# A helical minibinder on a Pseudomonas phage-related protein

The target was a phage-related protein from Pseudomonas, or possibly one domain of it.

Target sequence: MKFYAQINGNLQTVDEADSGCPDGWIEMKYRRPEDAYTLEYTAQADGTWEITQETLNSKLAPIENDWRDSEMPKAQQNVTAIEYGEEDIPGTAQQWQKYWLALRKWNDTNPDFPDSSKRPVAPS

The site centred on a strand, T13 to D15, with Y4 on another strand nearby. Loops supplied N10, L11 and Q12 before the central strand and E16 through W25 after it. Further along the chain came R31, R32 and a helix bearing T38 and L39.

The binder, 63 residues long, met this surface with its second and third helices.

Starting sequence: SSAETEARIAAFRERVKQMKSSNEAMKAAGALQNSLGNITVKQQRAIERAVEEYVEERRRARQ

The predicted pose of the binder on its target:
């Protein structure tokens, strides 16, 4: 049993020596791993299955976008509350403004994005 | 939409049965997947299974 895939694709097909490898496809050395991340593996030119950083980032980016979009209004509200005299919010209005500016840059132009361990950190 | 994606996969499963070779089925599966974008594991396996069933039927027919 032989396994074929398009380069950089996750679709795996099988052929038992019927038509052979389609033009421009890769004959894989082994079947795509069937773990929890099975769709994150992409076919490489050398016939291996790998989870590339590009693939991982494409899955993480929506999560980081949602997190950022929920955090930015909170930062703005905290600036306002502190400026009106709220005493139960840690940090200064300026620190929350700086946090908001960092969040605004938390996107695909930032080299740390979408690594959640490198998120902007809120004042504490 | 998910309903549209399921319909296109179902149509593909029926169309595969009429194909002339395993290469035609494999190329059609690749073309379908490329056109669908992000799909679930279950949907991906349905596409893959359609080709696997075609290959199995051709193997039996050669015996």
């Amino acid at each position: 049993m032989k396994f074929y895939a398009q380069i950089n694709g996750n679709l795996q097909t099988v052929d038992e020596a019927d038509s052979g490898c389609p033009d421009g496809w890769i004959e894989m050395k082994y079947r795509r791993p069937e773990d929890a991340y099975t769709l994150e593996y992409t076919a490489q030119a050398d016939g291996t299955w790998e989870i590339t950083q590009e693939t991982l980032n494409s899955k993480l980016a929506p999560i980081e976008n949602d997190w950022r979009d929920s955090e930015m209004p909170k930062a703005q509200q905290n600036v306002t509350a502190i400026e009106y005299g709220e005493e139960d919010i840690p940090g200064t209005a300026q620190q929350w403004q700086k946090y908001w500016l960092a969040l605004r840059k938390w996107n695909d132009t930032n080299p740390d994005f979408p690594d959640s361990s490198k998120r902007p950190v809120a004042p504490s | 939409s998910s309903a549209e994606t399921e319909a296109r996969i179902a149509a593909f499963r029926e169309r595969v049965k009429q194909m002339k070779s395993s290469n035609e089925a494999m190329k059609a599966a690749g073309a379908l997947q490329n056109s669908l974008g992000n799909i679930t594991v279950k949907q991906q396996r349905a596409i893959e299974r359609a080709v696997e069933e075609y290959v199995e039927e051709r193997r039996r027919a050669r015996q």

All structures and outcomes here were predicted rather than measured, and real binding may differ. Each candidate was made from the best design so far, called the template, and compared with it.

## Helix 3 at the end of the strand

The first candidate carried the swap V55S, and the modelled interface improved. The binder's valine had rested against target D15. Serine instead packed on E16 and hydrogen-bonded to the target backbone at E16 and A17. Where a strand gives way to a loop, backbone groups often lack partners, and a small hydroxyl can probably satisfy them as valine cannot. This candidate became the template.

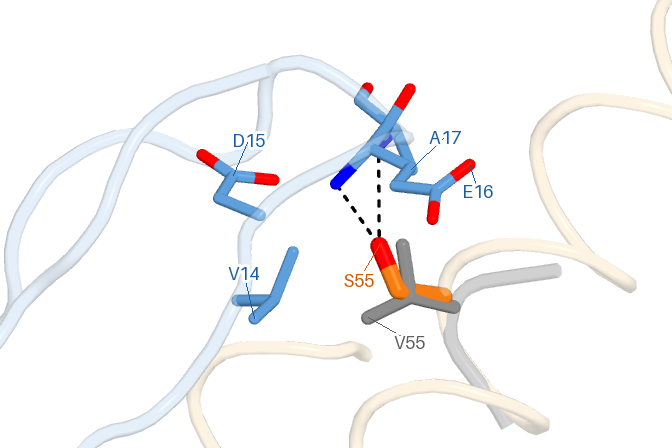
V55S beside target V14, D15, E16 and A17, with the old side chain gray, the new one orange and target residues blue. Dashes in these pictures mark polar contacts in a single prediction; the description keeps to bonds found in a majority of the models.

## Helix 2 and the loop around target P22

With S22T/N23K/M26I, the modelled interface improved again. Binder T22 kept serine's hydrogen bond to target S19 and added packing on D15 and S19. K23 gave up asparagine's bonds to the target backbone at S19 and G20 and lay against G20 and P22. I26, like methionine, covered target Y4, T13 and P22, but it exchanged D15 for W25. A compact, branched hydrocarbon plausibly suits that ring-rich patch, although no swap could be credited separately. All three were kept.

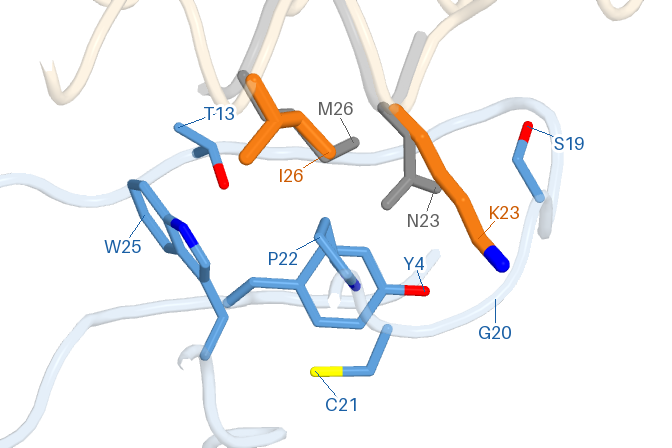
M26I and N23K with target Y4, T13, S19, G20, C21, P22 and W25.

K27Q/Q33N also improved the modelled interface. The binder's lysine had simply leaned on target P22, whereas glutamine, whose amide can both donate and accept, hydrogen-bonded to W25 and the backbone of D23. The shorter N33 lost a hydrogen bond to target N10 but stayed against L11. On helix 3, binder Q44 traded its bond to the backbone of target N10 for one to R32. The bonds made by Q27 offered a likely explanation, though not an isolated one, and both swaps joined the template.

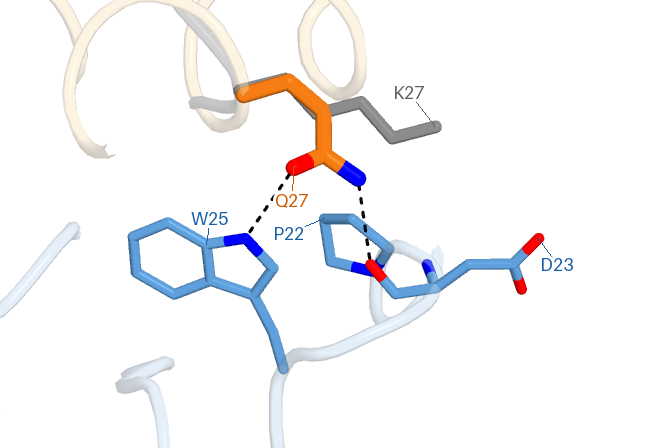
K27Q with target P22, D23 and W25.

## Helix 3 along the strand, and its neighbours on helix 2

The modelled interface deteriorated with Q44M/S55A/R58Q. Binder M44 still packed on target L11 and L39 but lacked glutamine's hydrogen bonds to N10 and R32. In the template, binder S55 bonded to the target backbone at V14 and E16; alanine made no lasting contact. Neither did Q58, replacing an arginine that had only grazed target A17. The missing hydroxyl was a reasonable suspect, given the earlier gain from serine alone. The template stood.

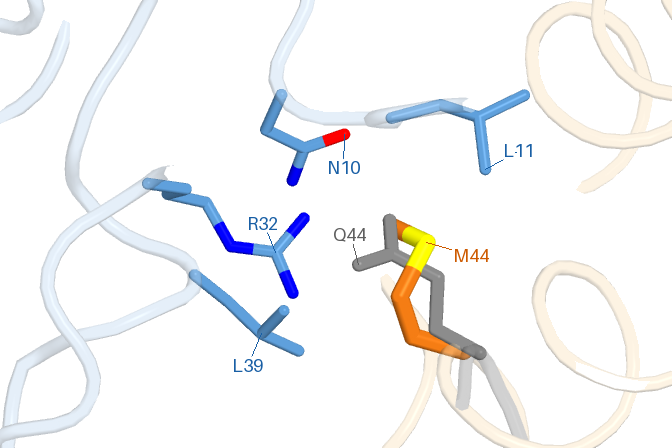
Q44M with target N10, L11, R32 and L39.

E52W/S55R brought a large deterioration in the modelled interface. Binder E52 had packed on target V14, but tryptophan only brushed E16. R55 kept a bond to the backbone of target V14 and formed a salt bridge with D15, yet lost serine's bond to E16. Binder T22 also came away from target D15 and S19. Two bulky side chains may have held the binder off the strand, and the pair was discarded.

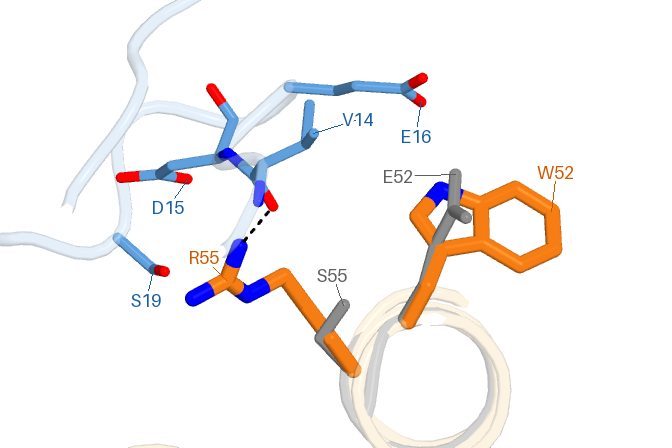
S55R and E52W with target V14, D15, E16 and S19, the old binder superimposed on the new pose.

For G30N/E48Q/R59M, the modelled interface deteriorated sharply. The candidate could not be placed reliably, so only the old contacts offered clues. Binder E48 had hydrogen-bonded to target Q12, packed on Q12 and V14, and formed a salt bridge with R31, which neutral glutamine cannot do. Binder G30 had lain close to target Q6, L11 and W25, perhaps with little room for a side chain, and R59 had rested on E16 and A17. Any of the swaps could have contributed, and none was kept.

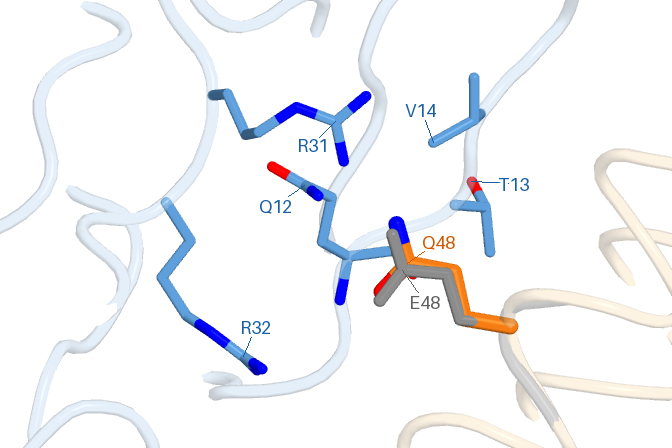
E48Q with target Q12, T13, V14, R31 and R32, the variant superimposed on the earlier pose.

## The flank near target L11 and L39

N34R/V41N/E52D made the modelled interface deteriorate. Binder R34 gained a hydrogen bond to target Q6, which asparagine had scarcely reached, and D52 gained one to the backbone of V14. Binder N41 bonded to target E40 and K59 and stayed on L39, but lost valine's packing on T38. Binder Q44 meanwhile lost its contacts with target L11 and R32. The new polar contacts may not have repaid the lost packing, and the template was retained.

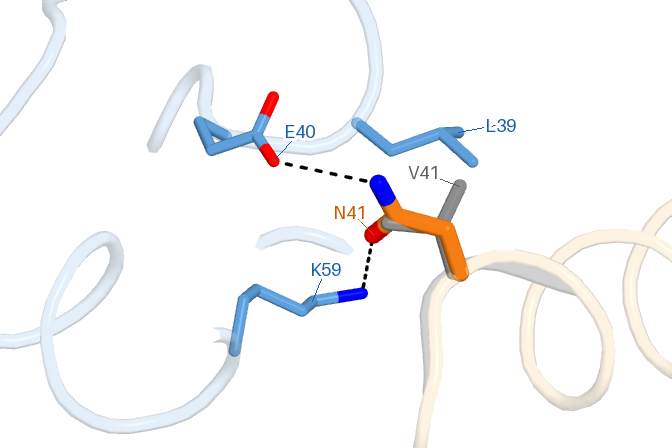
V41N with target L39, E40 and K59, the old binder superimposed on the new pose.

A steep deterioration of the modelled interface followed Q27E/A29L/Q44F. No trustworthy pose emerged. Glutamate at binder position 27 removed an amide donor and put a negative charge near the acidic target D23. Leucine enlarged binder A29, which had just reached target L11 and T13, and phenylalanine put a rigid ring where Q44 had fitted among N10, L11, R32 and L39. Repulsion and crowding were both possible, and all three swaps were dropped.

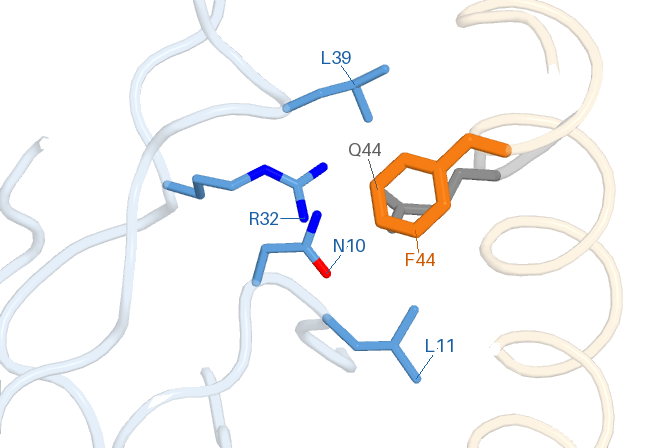
Q44F with target N10, L11, R32 and L39.

N34S left the modelled interface essentially unchanged. The binder's asparagine had only skimmed target Q6, and serine found no regular partner, so this position apparently contributed little. The template kept N34.

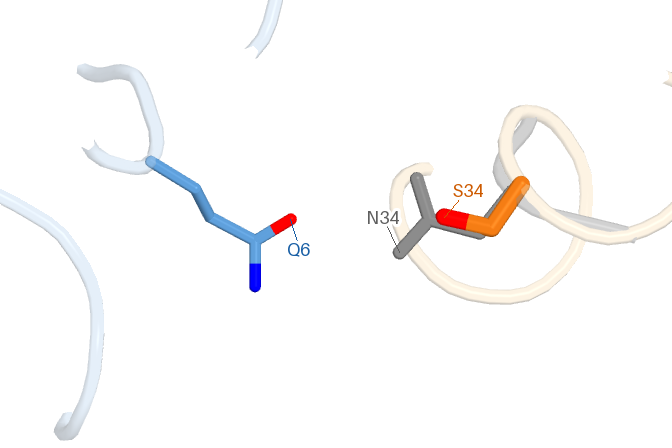
N34S with target Q6.

## Binder position 52 over target V14

With E52M, the modelled interface held level. Methionine packed on target V14 as glutamate had, while removing a negative charge close to target E16. That apparent repulsion therefore seemed to cost little, and the swap was not adopted.

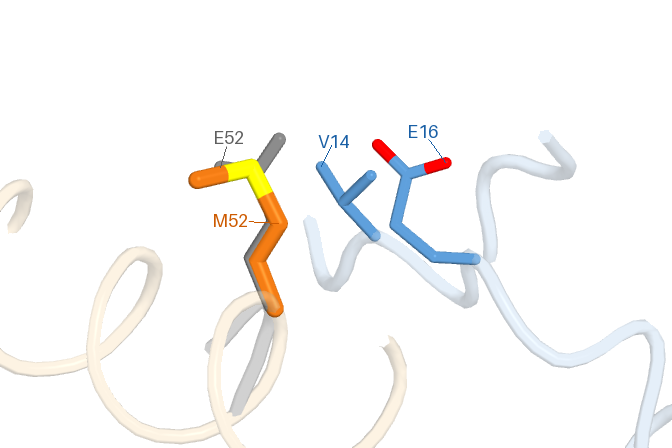
E52M with target V14 and E16.

Reversing the charge with E52K likewise made no appreciable difference to the modelled interface. Lysine packed on target V14 and E16 and formed a salt bridge with E16, while binder E48 lost its own with target R31. The changes may have cancelled, or exposed charge pairs may be worth little here. Glutamate, methionine and lysine all offer a flexible stalk to lay over V14, which could explain their equivalence. E52 stayed.

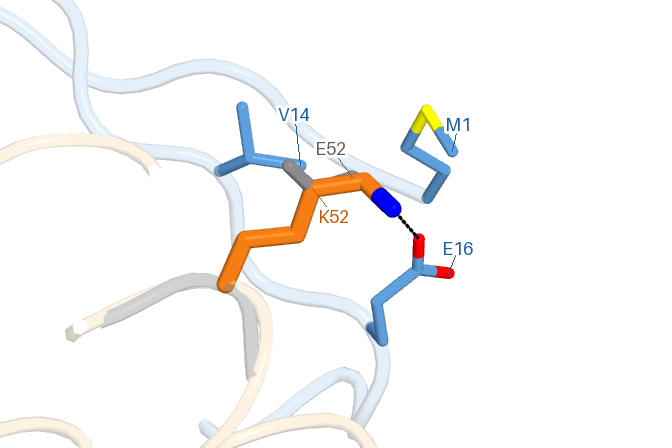
E52K with target M1, V14 and E16.

## Around target L11, Q12, R31 and R32

The modelled interface deteriorated greatly with A29L/E48K. The binder shifted, neither new side chain held a target contact, and binder T22 lost target D15 and S19. Lysine replaced the partner of target R31 with a like charge, which probably disfavored the original placement. Leucine may also have been too large beside target L11 and T13. The pair was set aside.

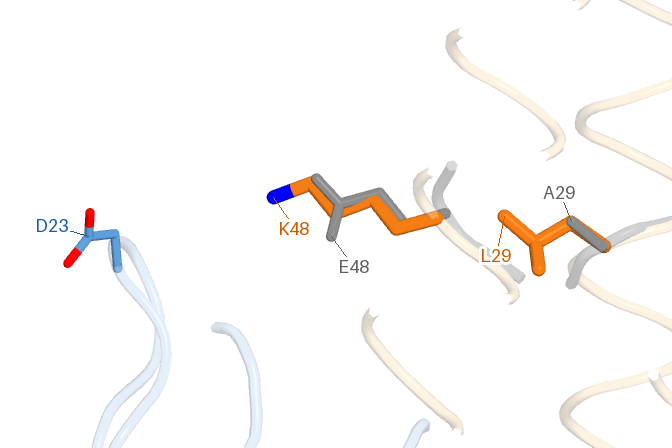
E48K and A29L with target D23, the old binder superimposed on the new pose.

E48K/V51T also caused the modelled interface to deteriorate severely. The binder's position became too uncertain for contacts to be read. V51 had made only glancing contact with target T13 and V14, and threonine is similar in shape, though more polar. With A29L absent this time, suspicion fell more heavily on the positive charge facing target R31 and R32. The template remained in place.

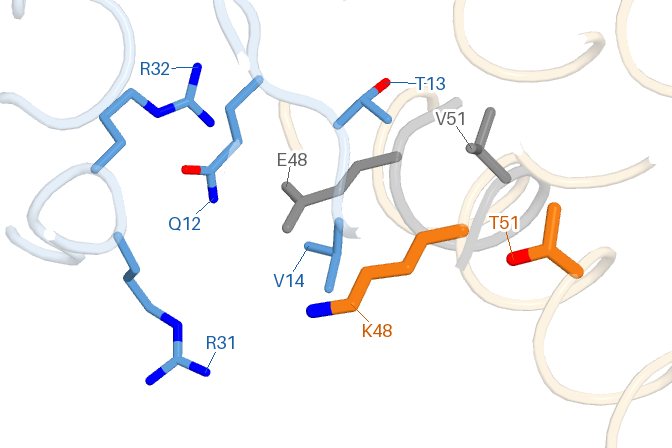
E48K and V51T with target Q12, T13, V14, R31 and R32.

After Q44I, the modelled interface was much as before. Isoleucine gave up glutamine's hydrogen bonds to target N10 and R32 but packed on N10, L11 and L39, and binder E48 moved its salt bridge from target R31 to R32. Packing thus seemed sufficient at this position, suggesting that the loss with Q44M/S55A/R58Q owed more to the other swaps. Q44 was retained.

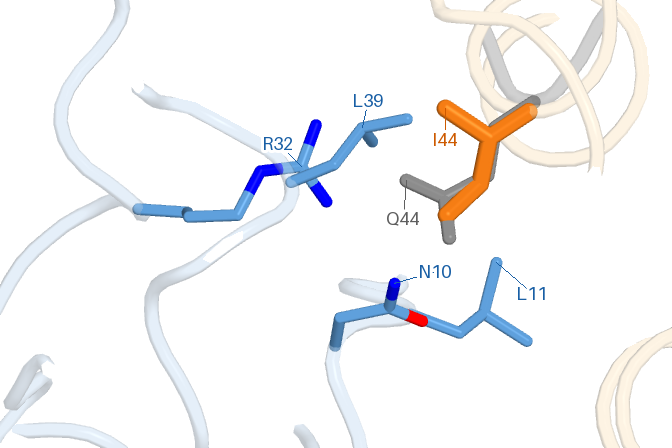
Q44I with target N10, L11, R32 and L39.

I47V neither improved nor worsened the modelled interface to any clear degree. Both side chains lay at the limit of contact with target L11, so trimming one carbon probably cost little. The template kept isoleucine.

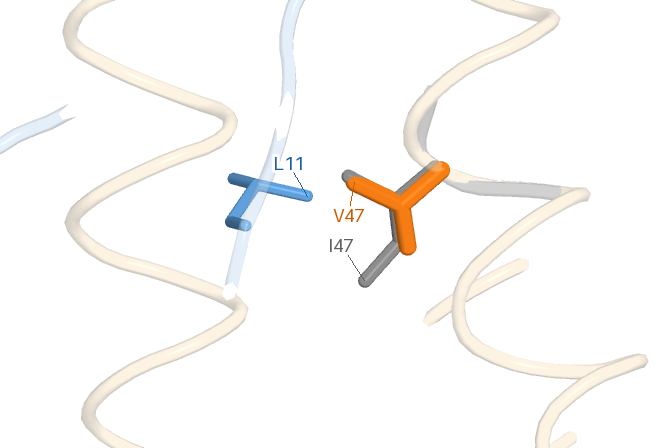
I47V with target L11.

Under K23M/E48V, the modelled interface deteriorated heavily. Again no dependable pose was found. Methionine might have mimicked the packing of binder K23 on target G20 and P22, but valine could reproduce neither the hydrogen bond from E48 to target Q12 nor its salt bridge to R31. The loss of glutamate was the likelier cause, and neither swap was kept.

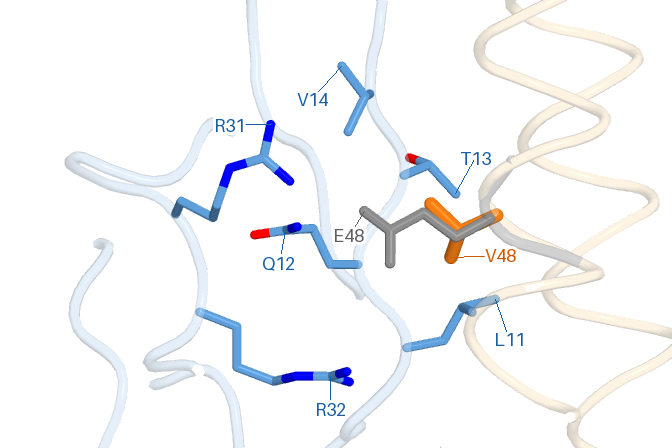
E48V with target L11, Q12, T13, V14, R31 and R32, the variant superimposed on the earlier pose.

## The interface as a whole

The best design was the template carrying S22T/N23K/M26I/K27Q/Q33N/V55S. Its modelled interface was confidently predicted and greatly improved over the start.

Final sequence: SSAETEARIAAFRERVKQMKSTKEAIQAAGALNNSLGNITVKQQRAIERAVEEYSEERRRARQ

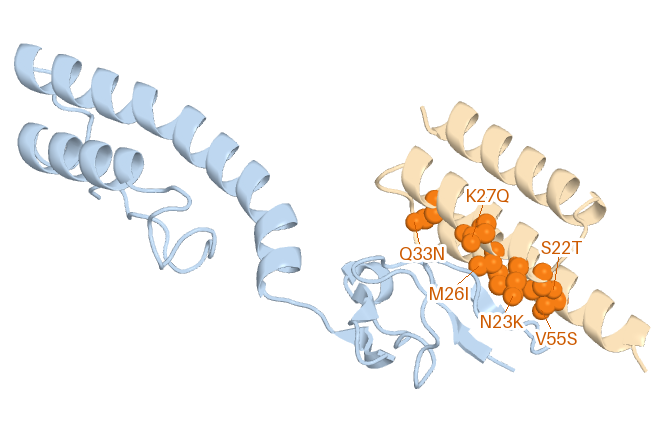
The final complex, with the target pale blue, the binder pale orange and side chains that differ from the start as orange spheres.

On helix 3, the predictions favored serine at binder position 55, bonding to the target backbone around E16; this was the only gain traced to a single swap. They also favored glutamate at 48, facing target Q12, R31 and R32. Every candidate that replaced it deteriorated greatly, although each carried other swaps. Position 44 accepted glutamine or isoleucine against target L11 and L39, and valine at 41 covered T38 and L39. Position 52 tolerated a flexible chain of either charge, or none, over target V14, while conservative swaps at 34 and 47 mattered little.

On helix 2, the favored combination placed threonine at 22 by target S19, lysine at 23 over G20 and P22, isoleucine at 26 on the Y4, P22 and W25 patch, glutamine at 27 bonding to D23 and W25, and asparagine at 33 against L11.

Judging from the combined swaps, the predictions argued against removing or reversing the charge at binder position 48, losing the serine at 55, enlarging A29 or G30, and putting aromatic rings at 44 or 52. New hydrogen bonds and salt bridges were not enough by themselves: the model appeared to favor side chains that left both helices seated on the target.